The target is a Cyclic-phosphate processing Receiver domain-containing protein.

Target sequence: MSYDMFLDDERLPPTNRPGKPERDWVIVRSYQQAVDYIEENGFPRFISFDHDLGEAKETGYDFAKWLISQDIDKMWMPEDFDFYVHSQNPIGKLNIEKAFESYFNYLEMQSEKL

Starting antibody Fv, numbered sequentially along each chain: VH: QVQLVQSGAEVKKPGSSVKVSCKASGGLFIRFEYSWVRQAPGQGLEWMGSIGPKSRITNYAQKFQGRVTITADESTSTAYMELSSLRSEDTAVYYCARLQGRAFFHWGQGTLVTVSS VL: DIQMTQSPSSVSASVGDRVTITCRASQGIEHGLNWYQQKPGKAPKLLIYAAERLNSGVPSRFSGSGSGTDFTLTISSLQPEDFATYYCQQKYSLYTFGQGTKVEIK

This is the structural model for those sequences.
Amino acid sequence: MSYDMFLDDERLPPTNRPGKPERDWVIVRSYQQAVDYIEENGFPRFISFDHDLGEAKETGYDFAKWLISQDIDKMWMPEDFDFYVHSQNPIGKLNIEKAFESYFNYLEMQSEKL
Amino acid sequence: QVQLVQSGAEVKKPGSSVKVSCKASGGLFIRFEYSWVRQAPGQGLEWMGSIGPKSRITNYAQKFQGRVTITADESTSTAYMELSSLRSEDTAVYYCARLQGRAFFHWGQGTLVTVSS
Amino acid sequence: DIQMTQSPSSVSASVGDRVTITCRASQGIEHGLNWYQQKPGKAPKLLIYAAERLNSGVPSRFSGSGSGTDFTLTISSLQPEDFATYYCQQKYSLYTFGQGTKVEIK
Repeated sequence: MSYDMFLDDERLPPTNRPGKPERDWVIVRSYQQAVDYIEENGFPRFISFDHDLGEAKETGYDFAKWLISQDIDKMWMPEDFDFYVHSQNPIGKLNIEKAFESYFNYLEMQSEKL
Repeated sequence: QVQLVQSGAEVKKPGSSVKVSCKASGGLFIRFEYSWVRQAPGQGLEWMGSIGPKSRITNYAQKFQGRVTITADESTSTAYMELSSLRSEDTAVYYCARLQGRAFFHWGQGTLVTVSS
Repeated sequence: DIQMTQSPSSVSASVGDRVTITCRASQGIEHGLNWYQQKPGKAPKLLIYAAERLNSGVPSRFSGSGSGTDFTLTISSLQPEDFATYYCQQKYSLYTFGQGTKVEIK
């Protein structure tokens, strides 16, 4: 069953945005909660990332790296997976975006070699 | 370079069907979503539908729901699009495109389908 | 389906001109907007994805901006190879292309 995930230690996803459809979000509040949910329920079709997850050691970027490592091993990621980074942290946002960009480029390069 | 190689041009009668193929070179066919996009002469691009070969999930634009069928054959790394009940306004170039993450990075060369009496 | 409306339908411009093309979505699409370039007889080519991310190998004179419903593609100094038709495309809910903007030699 497909679902969308919202990772943020405090905030709720937007619900009343003019001209936008509402997503039926699964909300997770930490790196570990996100990992646990995915291990039980499978990989989401869409993720909205925060970077700073309160006082926790792991960040949204750590979660993005974990997701990529799992897909390298397990081919978990849906073919149409997409994401957004709602973080106000400009370094964290860039790191998450570049991680997925690099991974998609890696898949492109691997498909060329095979 | 990954190439998407499409089947050749077709001339069809109204009321018939056409099936266009799109063979992906290289590997990892099941890792990517494939879409079909058409372009009538002098007109813009029009998304028709998509398939995820691993998931077998298809999606169709509302306009084509009921007339288009998109399939994939993993053993030959080929996606197919079949359009039925053809009309003259279906005359177009039909492209396949491969999704890479967030956009269509690779496109086939296009297949001209001409529908005439 | 989400409707995408481009403006203008065509623009006549000279080499060196700044060209701005706009794209409006019928509902909010966050940053789920891509831009493609197409030359006659050829398949489209990706320029920009996620509203503002430049595809590898695309010259820096191309830039994208916007979020929500209003998006812009800018060519800062038009070159001879930039005469083409440009399409926006949403990837927020399935896929929809704008009707295209033709950039022609003045």

Every structure here is a computed model of the target with the binder, so every binding outcome is a prediction and none was measured.

The first round tried heavy-chain Ile30Asn/Gly52Glu, and predicted binding was far weaker. Ile30, in CDR-H1, had rested against the target's Met75, while Gly52, in CDR-H2, had only grazed the target's Glu79. The variant could not be placed reliably, so its contacts were unknown. Asparagine may have been a poor partner for methionine, or glutamate may have brought bulk and negative charge too near Glu79. The starting design remained the template, the best design so far, on which each round built.

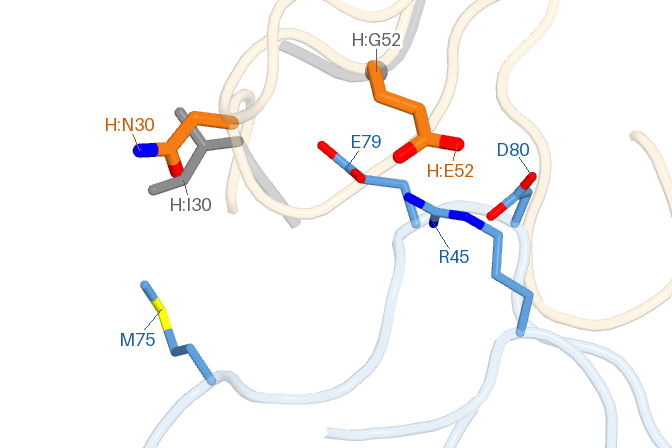
Heavy-chain Ile30Asn/Gly52Glu is laid onto the earlier pose, with old side chains in gray, new ones in orange, and the target's Arg45, Met75, Glu79 and Asp80 in blue. These views use one predicted model apiece and draw its polar contacts as dashes; a bond that most other predictions lack is treated as absent in the text.

Next came heavy-chain Ser55Asp, which ranked far lower. This CDR-H2 serine had hydrogen-bonded to the target's Glu79 through both its backbone and its side chain. No dependable pose emerged for the variant, but the likely difficulty was one carboxylate repelling another. The template kept its serine.

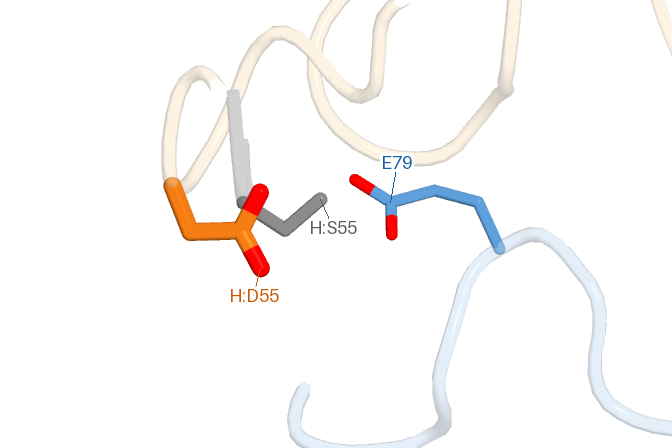
Heavy-chain Ser55Asp is shown with the target's Glu79.

With heavy-chain Phe32Gln/light-chain Gln27Ser, predicted binding was about the same. In CDR-H1, Phe32 had packed against the target's Leu107 and Ser111, whereas the glutamine hydrogen-bonded to the target's Glu108. In CDR-L1, Gln27 had leaned on the target's Pro21, and the serine lay against the target's Gly19 instead. The round seemed to trade one set of contacts for another of similar worth, and neither mutation was kept.

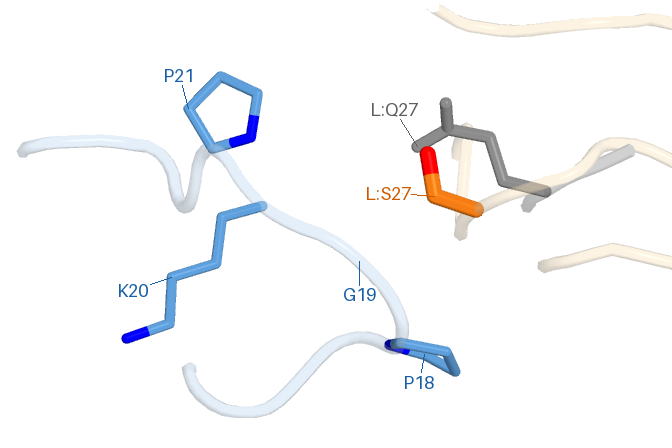
Light-chain Gln27Ser is shown beside the target's Pro18, Gly19, Lys20 and Pro21.

Heavy-chain Gly52Asn/light-chain Gly28Asn was predicted to diminish binding greatly. Heavy-chain Gly52 had sat just within reach of the target's Glu79, and Gly28, in CDR-L1, had shared a backbone hydrogen bond with the target's Gly19. The model gave no trustworthy arrangement for the variant. Glycine fits tight spaces and permits backbone angles that other residues resist, so either site may have needed it. Both variants that enlarged heavy-chain position 52 fared badly, but each carried a second mutation, leaving the cause open. The template was unchanged.

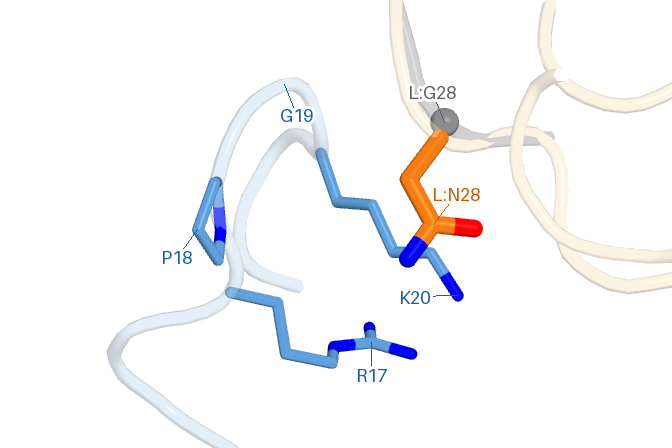
Light-chain Gly28Asn is laid onto the earlier pose near the target's Arg17, Pro18, Gly19 and Lys20.

Heavy-chain Arg98Pro ranked far below the template. At the base of CDR-H3, the arginine had formed a salt bridge with the target's Glu108 and a hydrogen bond with the target's Ser111. Proline can offer neither, and it also constrains the backbone. With no reliable pose to inspect, we could only infer that removing the arginine cost contacts, unsettled the loop, or both. The mutation was dropped.

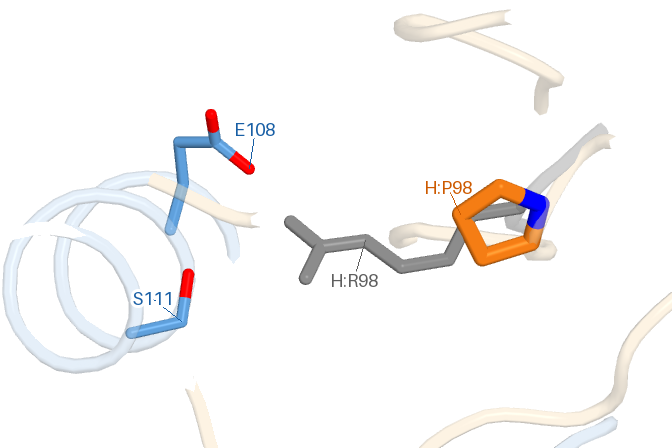
Heavy-chain Arg98Pro is laid onto the earlier pose beside the target's Glu108 and Ser111.

Heavy-chain Gly26Lys left predicted binding essentially unchanged. The glycine, at the start of CDR-H1, had skimmed Ser111 and Leu114 in the target's C-terminal tail, and the lysine did no more. A little packing appeared elsewhere, including heavy-chain Leu28 against the target's Leu107, without moving the ranking. This rim position apparently had room for a long side chain but no partner for it, and the template stood.

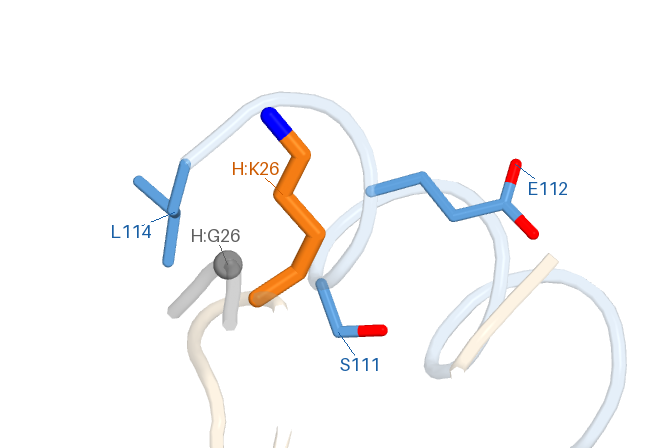
Heavy-chain Gly26Lys is shown with the target's Ser111, Glu112 and Leu114.

The following round made heavy-chain Gly101Leu, and predicted binding was stronger. In CDR-H3, the glycine had hardly reached the target's Phe81 and Phe104. The leucine packed against both and also against the target's Phe83, meeting aromatic rings from a loop, a helix and a strand. Heavy-chain Phe32 picked up contact with Phe104 too, although heavy-chain Gly27 lost its backbone hydrogen bond to the target's Ser111. Covering a hydrophobic patch shields it from water, which probably explained the gain. This variant became the template.

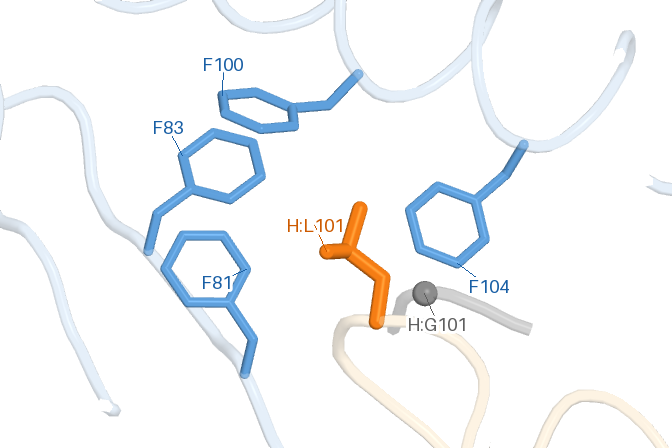
Heavy-chain Gly101Leu is shown among the target's Phe81, Phe83, Phe100 and Phe104.

Heavy-chain Glu33Leu was predicted to boost binding greatly. The CDR-H1 glutamate had packed on the target's Glu79 while lying close to the target's Asp80, a negative charge pressed against an acidic loop. Leucine kept the packing on Glu79 and removed the charge. Elsewhere, heavy-chain Leu101 gained contact with the target's Asp82, and heavy-chain Gly27 formed a backbone hydrogen bond with the target's Glu108, while a few other contacts lapsed. Since the mutated residue found no new partner, relief of repulsion was the most plausible reason for the gain. The mutation joined Gly101Leu in the template.

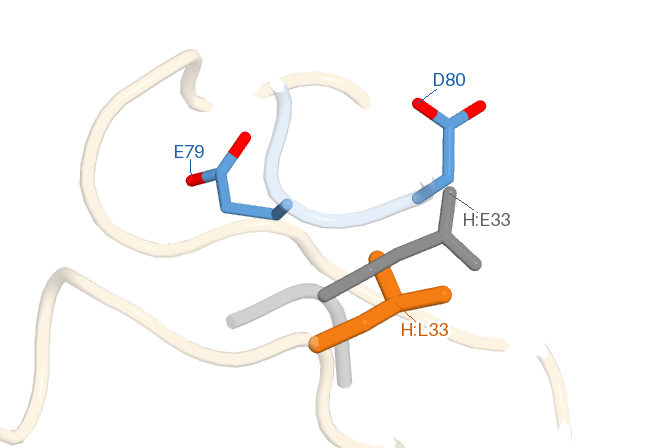
Heavy-chain Glu33Leu is shown beside the target's Glu79 and Asp80.

Heavy-chain Ser55Arg/Ala103Ser ranked higher than that template. The arginine in CDR-H2 gave up the serine's hydrogen bonds and made only glancing contact with the target's Glu79. Position 103, in CDR-H3, had no lasting contact with the target before or after. Its neighbor, heavy-chain Arg102, lost a salt bridge with the target's Asp80, gained a hydrogen bond to the backbone of the target's Arg45, and came near the like charge of the target's Arg23.

These contacts did not readily explain the improvement. A positive charge near the acidic loop may have helped, which would fit the poor showing of aspartate at heavy-chain position 55, but neither mutation was tested alone. Both were carried forward.

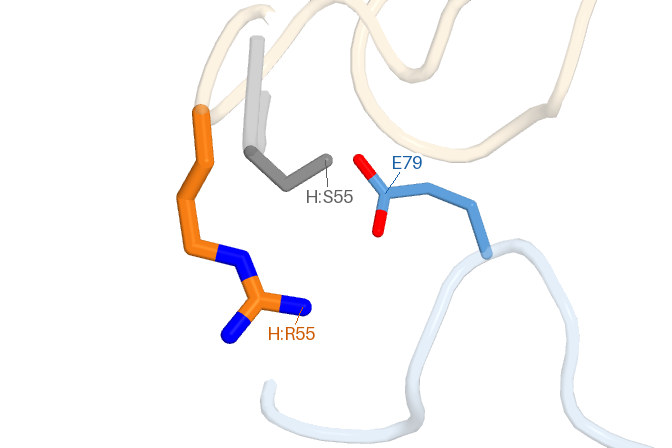
Heavy-chain Ser55Arg is shown with the target's Glu79.

Light-chain Ser56Arg made no real difference to predicted binding. The CDR-L2 serine had brushed the target's Glu101, and the arginine hydrogen-bonded to the target's Asn105. An exposed hydrogen bond often just replaces one with water, and a flexible side chain loses freedom in making it, which may be why this one earned nothing. The template stayed as it was.

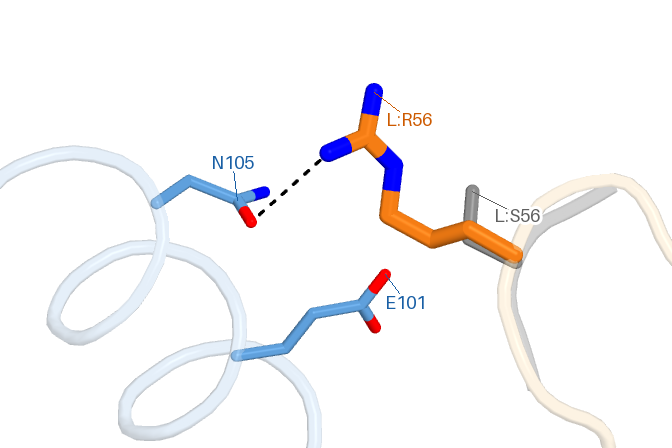
Light-chain Ser56Arg is shown near the target's Glu101 and Asn105.

Heavy-chain Gly27Asp ranked level with the template. By now this CDR-H1 glycine formed backbone hydrogen bonds with the target's Glu108 and Gln110. The aspartate instead packed on the target's Ser111 and hydrogen-bonded to it, and the pose shifted. Heavy-chain Leu28 gained packing on the target's Leu107 and Glu108, while heavy-chain Phe32 left Leu107 and heavy-chain His106 lost its hydrogen bond to Glu108. Gains and losses appeared to cancel, and the mutation was not adopted.

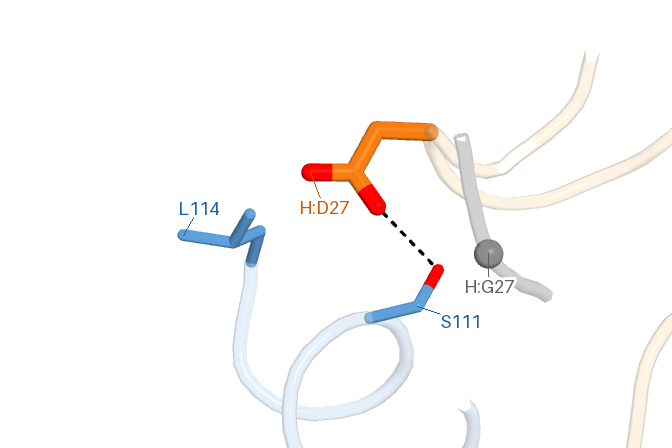
Heavy-chain Gly27Asp is shown near the target's Ser111 and Leu114, with the old binder laid onto the new pose.

For heavy-chain Gly27Pro/light-chain Lys91Tyr, predicted binding was much weaker. Gly27 had bonded to the backbone of the target's Glu108 and Gln110, and Lys91, in CDR-L3, had formed a salt bridge with the target's Asp82. The variant did not settle into a credible pose. Proline lacks a backbone hydrogen to donate and may have distorted CDR-H1, while tyrosine replaced a complementary charge with a bulky neutral ring. Either could have been responsible, and both were discarded.

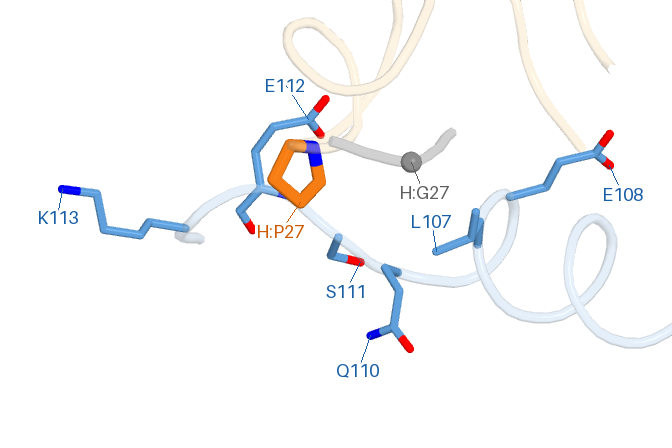
Heavy-chain Gly27Pro is laid onto the earlier pose beside the target's Leu107, Glu108 and Gln110 through Lys113.

Heavy-chain Arg98Ala was predicted to diminish binding sharply. In this template the arginine only just reached the target's Glu108, and the alanine made no consistent contact, so direct interactions hardly accounted for the loss. The pose moved, however. Heavy-chain Arg31 and Phe32 came off the target's Leu107, and heavy-chain Val2 came off Glu108. Together with the proline result, this suggested that Arg98 helped hold the heavy-chain loops in place. The template retained it.

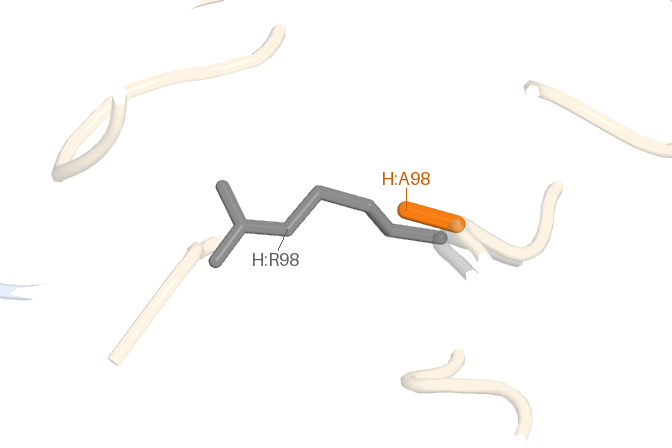
Heavy-chain Arg98Ala is shown with the old binder laid onto the new pose, with no target residue close enough to draw.

Light-chain Lys91Ala ranked much lower as well. The lysine's salt bridge to the target's Asp82 disappeared, and alanine put nothing in its place. Heavy-chain Arg102 regained its salt bridge with the target's Asp80 but lost its bond to the backbone of the target's Arg45. This single mutation pointed to the charge pair with Asp82 as an anchor, and its loss could also have accounted for the round with tyrosine. The lysine stayed.

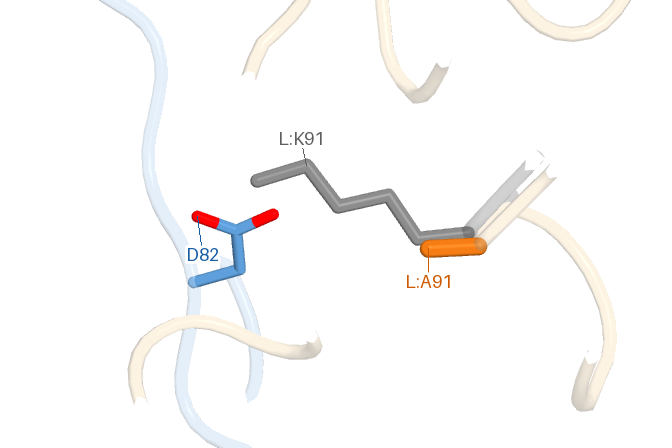
Light-chain Lys91Ala is shown with the target's Asp82.

After heavy-chain Gly27Ser, predicted binding held steady. The glycine's backbone bonds to the target's Glu108 and Gln110 went, and the serine merely skirted the target's Ser111 and Leu114. In exchange, the backbones of heavy-chain Gln1 and Val2 bonded to the target's Glu112 and Glu108, respectively. Much as with aspartate, this edge of the interface seemed able to rearrange at little cost. The template was not replaced.

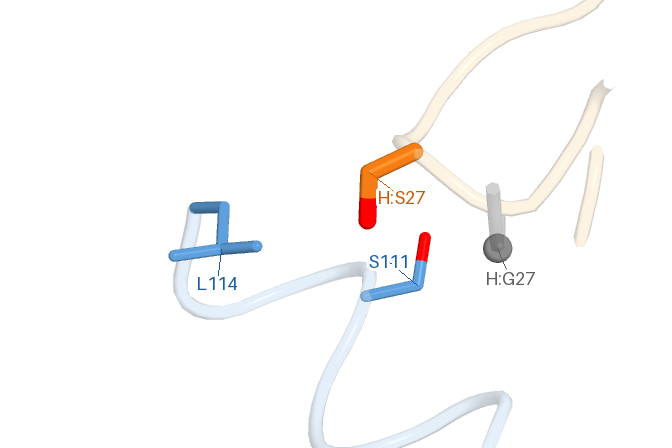
Heavy-chain Gly27Ser is shown near the target's Ser111 and Leu114, with the old binder laid onto the new pose.

The best design overall therefore carried heavy-chain Glu33Leu/Ser55Arg/Gly101Leu/Ala103Ser with the original light chain. Its predicted binding was far stronger than that of the starting design, and its interface was modeled with confidence.

Its sequence was: VH: QVQLVQSGAEVKKPGSSVKVSCKASGGLFIRFLYSWVRQAPGQGLEWMGSIGPKRRITNYAQKFQGRVTITADESTSTAYMELSSLRSEDTAVYYCARLQLRSFFHWGQGTLVTVSS VL: DIQMTQSPSSVSASVGDRVTITCRASQGIEHGLNWYQQKPGKAPKLLIYAAERLNSGVPSRFSGSGSGTDFTLTISSLQPEDFATYYCQQKYSLYTFGQGTKVEIK

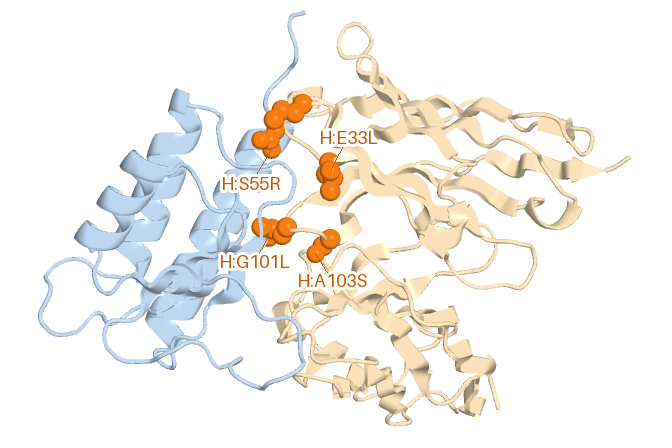
The whole final complex is shown with the target in pale blue, the binder in pale orange, and side chains that differ from the start as orange spheres.

So what did this target want from a binder? The predictions favored a hydrophobic side chain at heavy-chain position 101, against the target's aromatic patch around Phe83 and Phe104, and an uncharged packing residue at heavy-chain position 33, against the target's Glu79. They favored lysine at light-chain position 91 to pair with the target's Asp82, and arginine at heavy-chain position 98, probably as a support for the loops. Arginine at heavy-chain position 55 with serine at 103 was favored as a pair.

Other contacts in the best model were never varied. Heavy-chain Arg31 paired with the target's Asp71, and light-chain Arg53 with the target's Glu97 and Glu101. Light-chain Glu30 and Glu52 met the target's Arg23 and Lys93, so the useful charge appeared to depend on the local surface.

The predictions argued against acidic residues facing the target's Glu79 and Asp80, against replacing heavy-chain Arg98 or light-chain Lys91, and, less certainly, against enlarging heavy-chain Gly52. Single polar substitutions at heavy-chain positions 26 and 27 or light-chain position 56 were tolerated but offered no advantage. The clearest predicted gains came from covering the aromatic patch and taking a negative charge away from the acidic loop.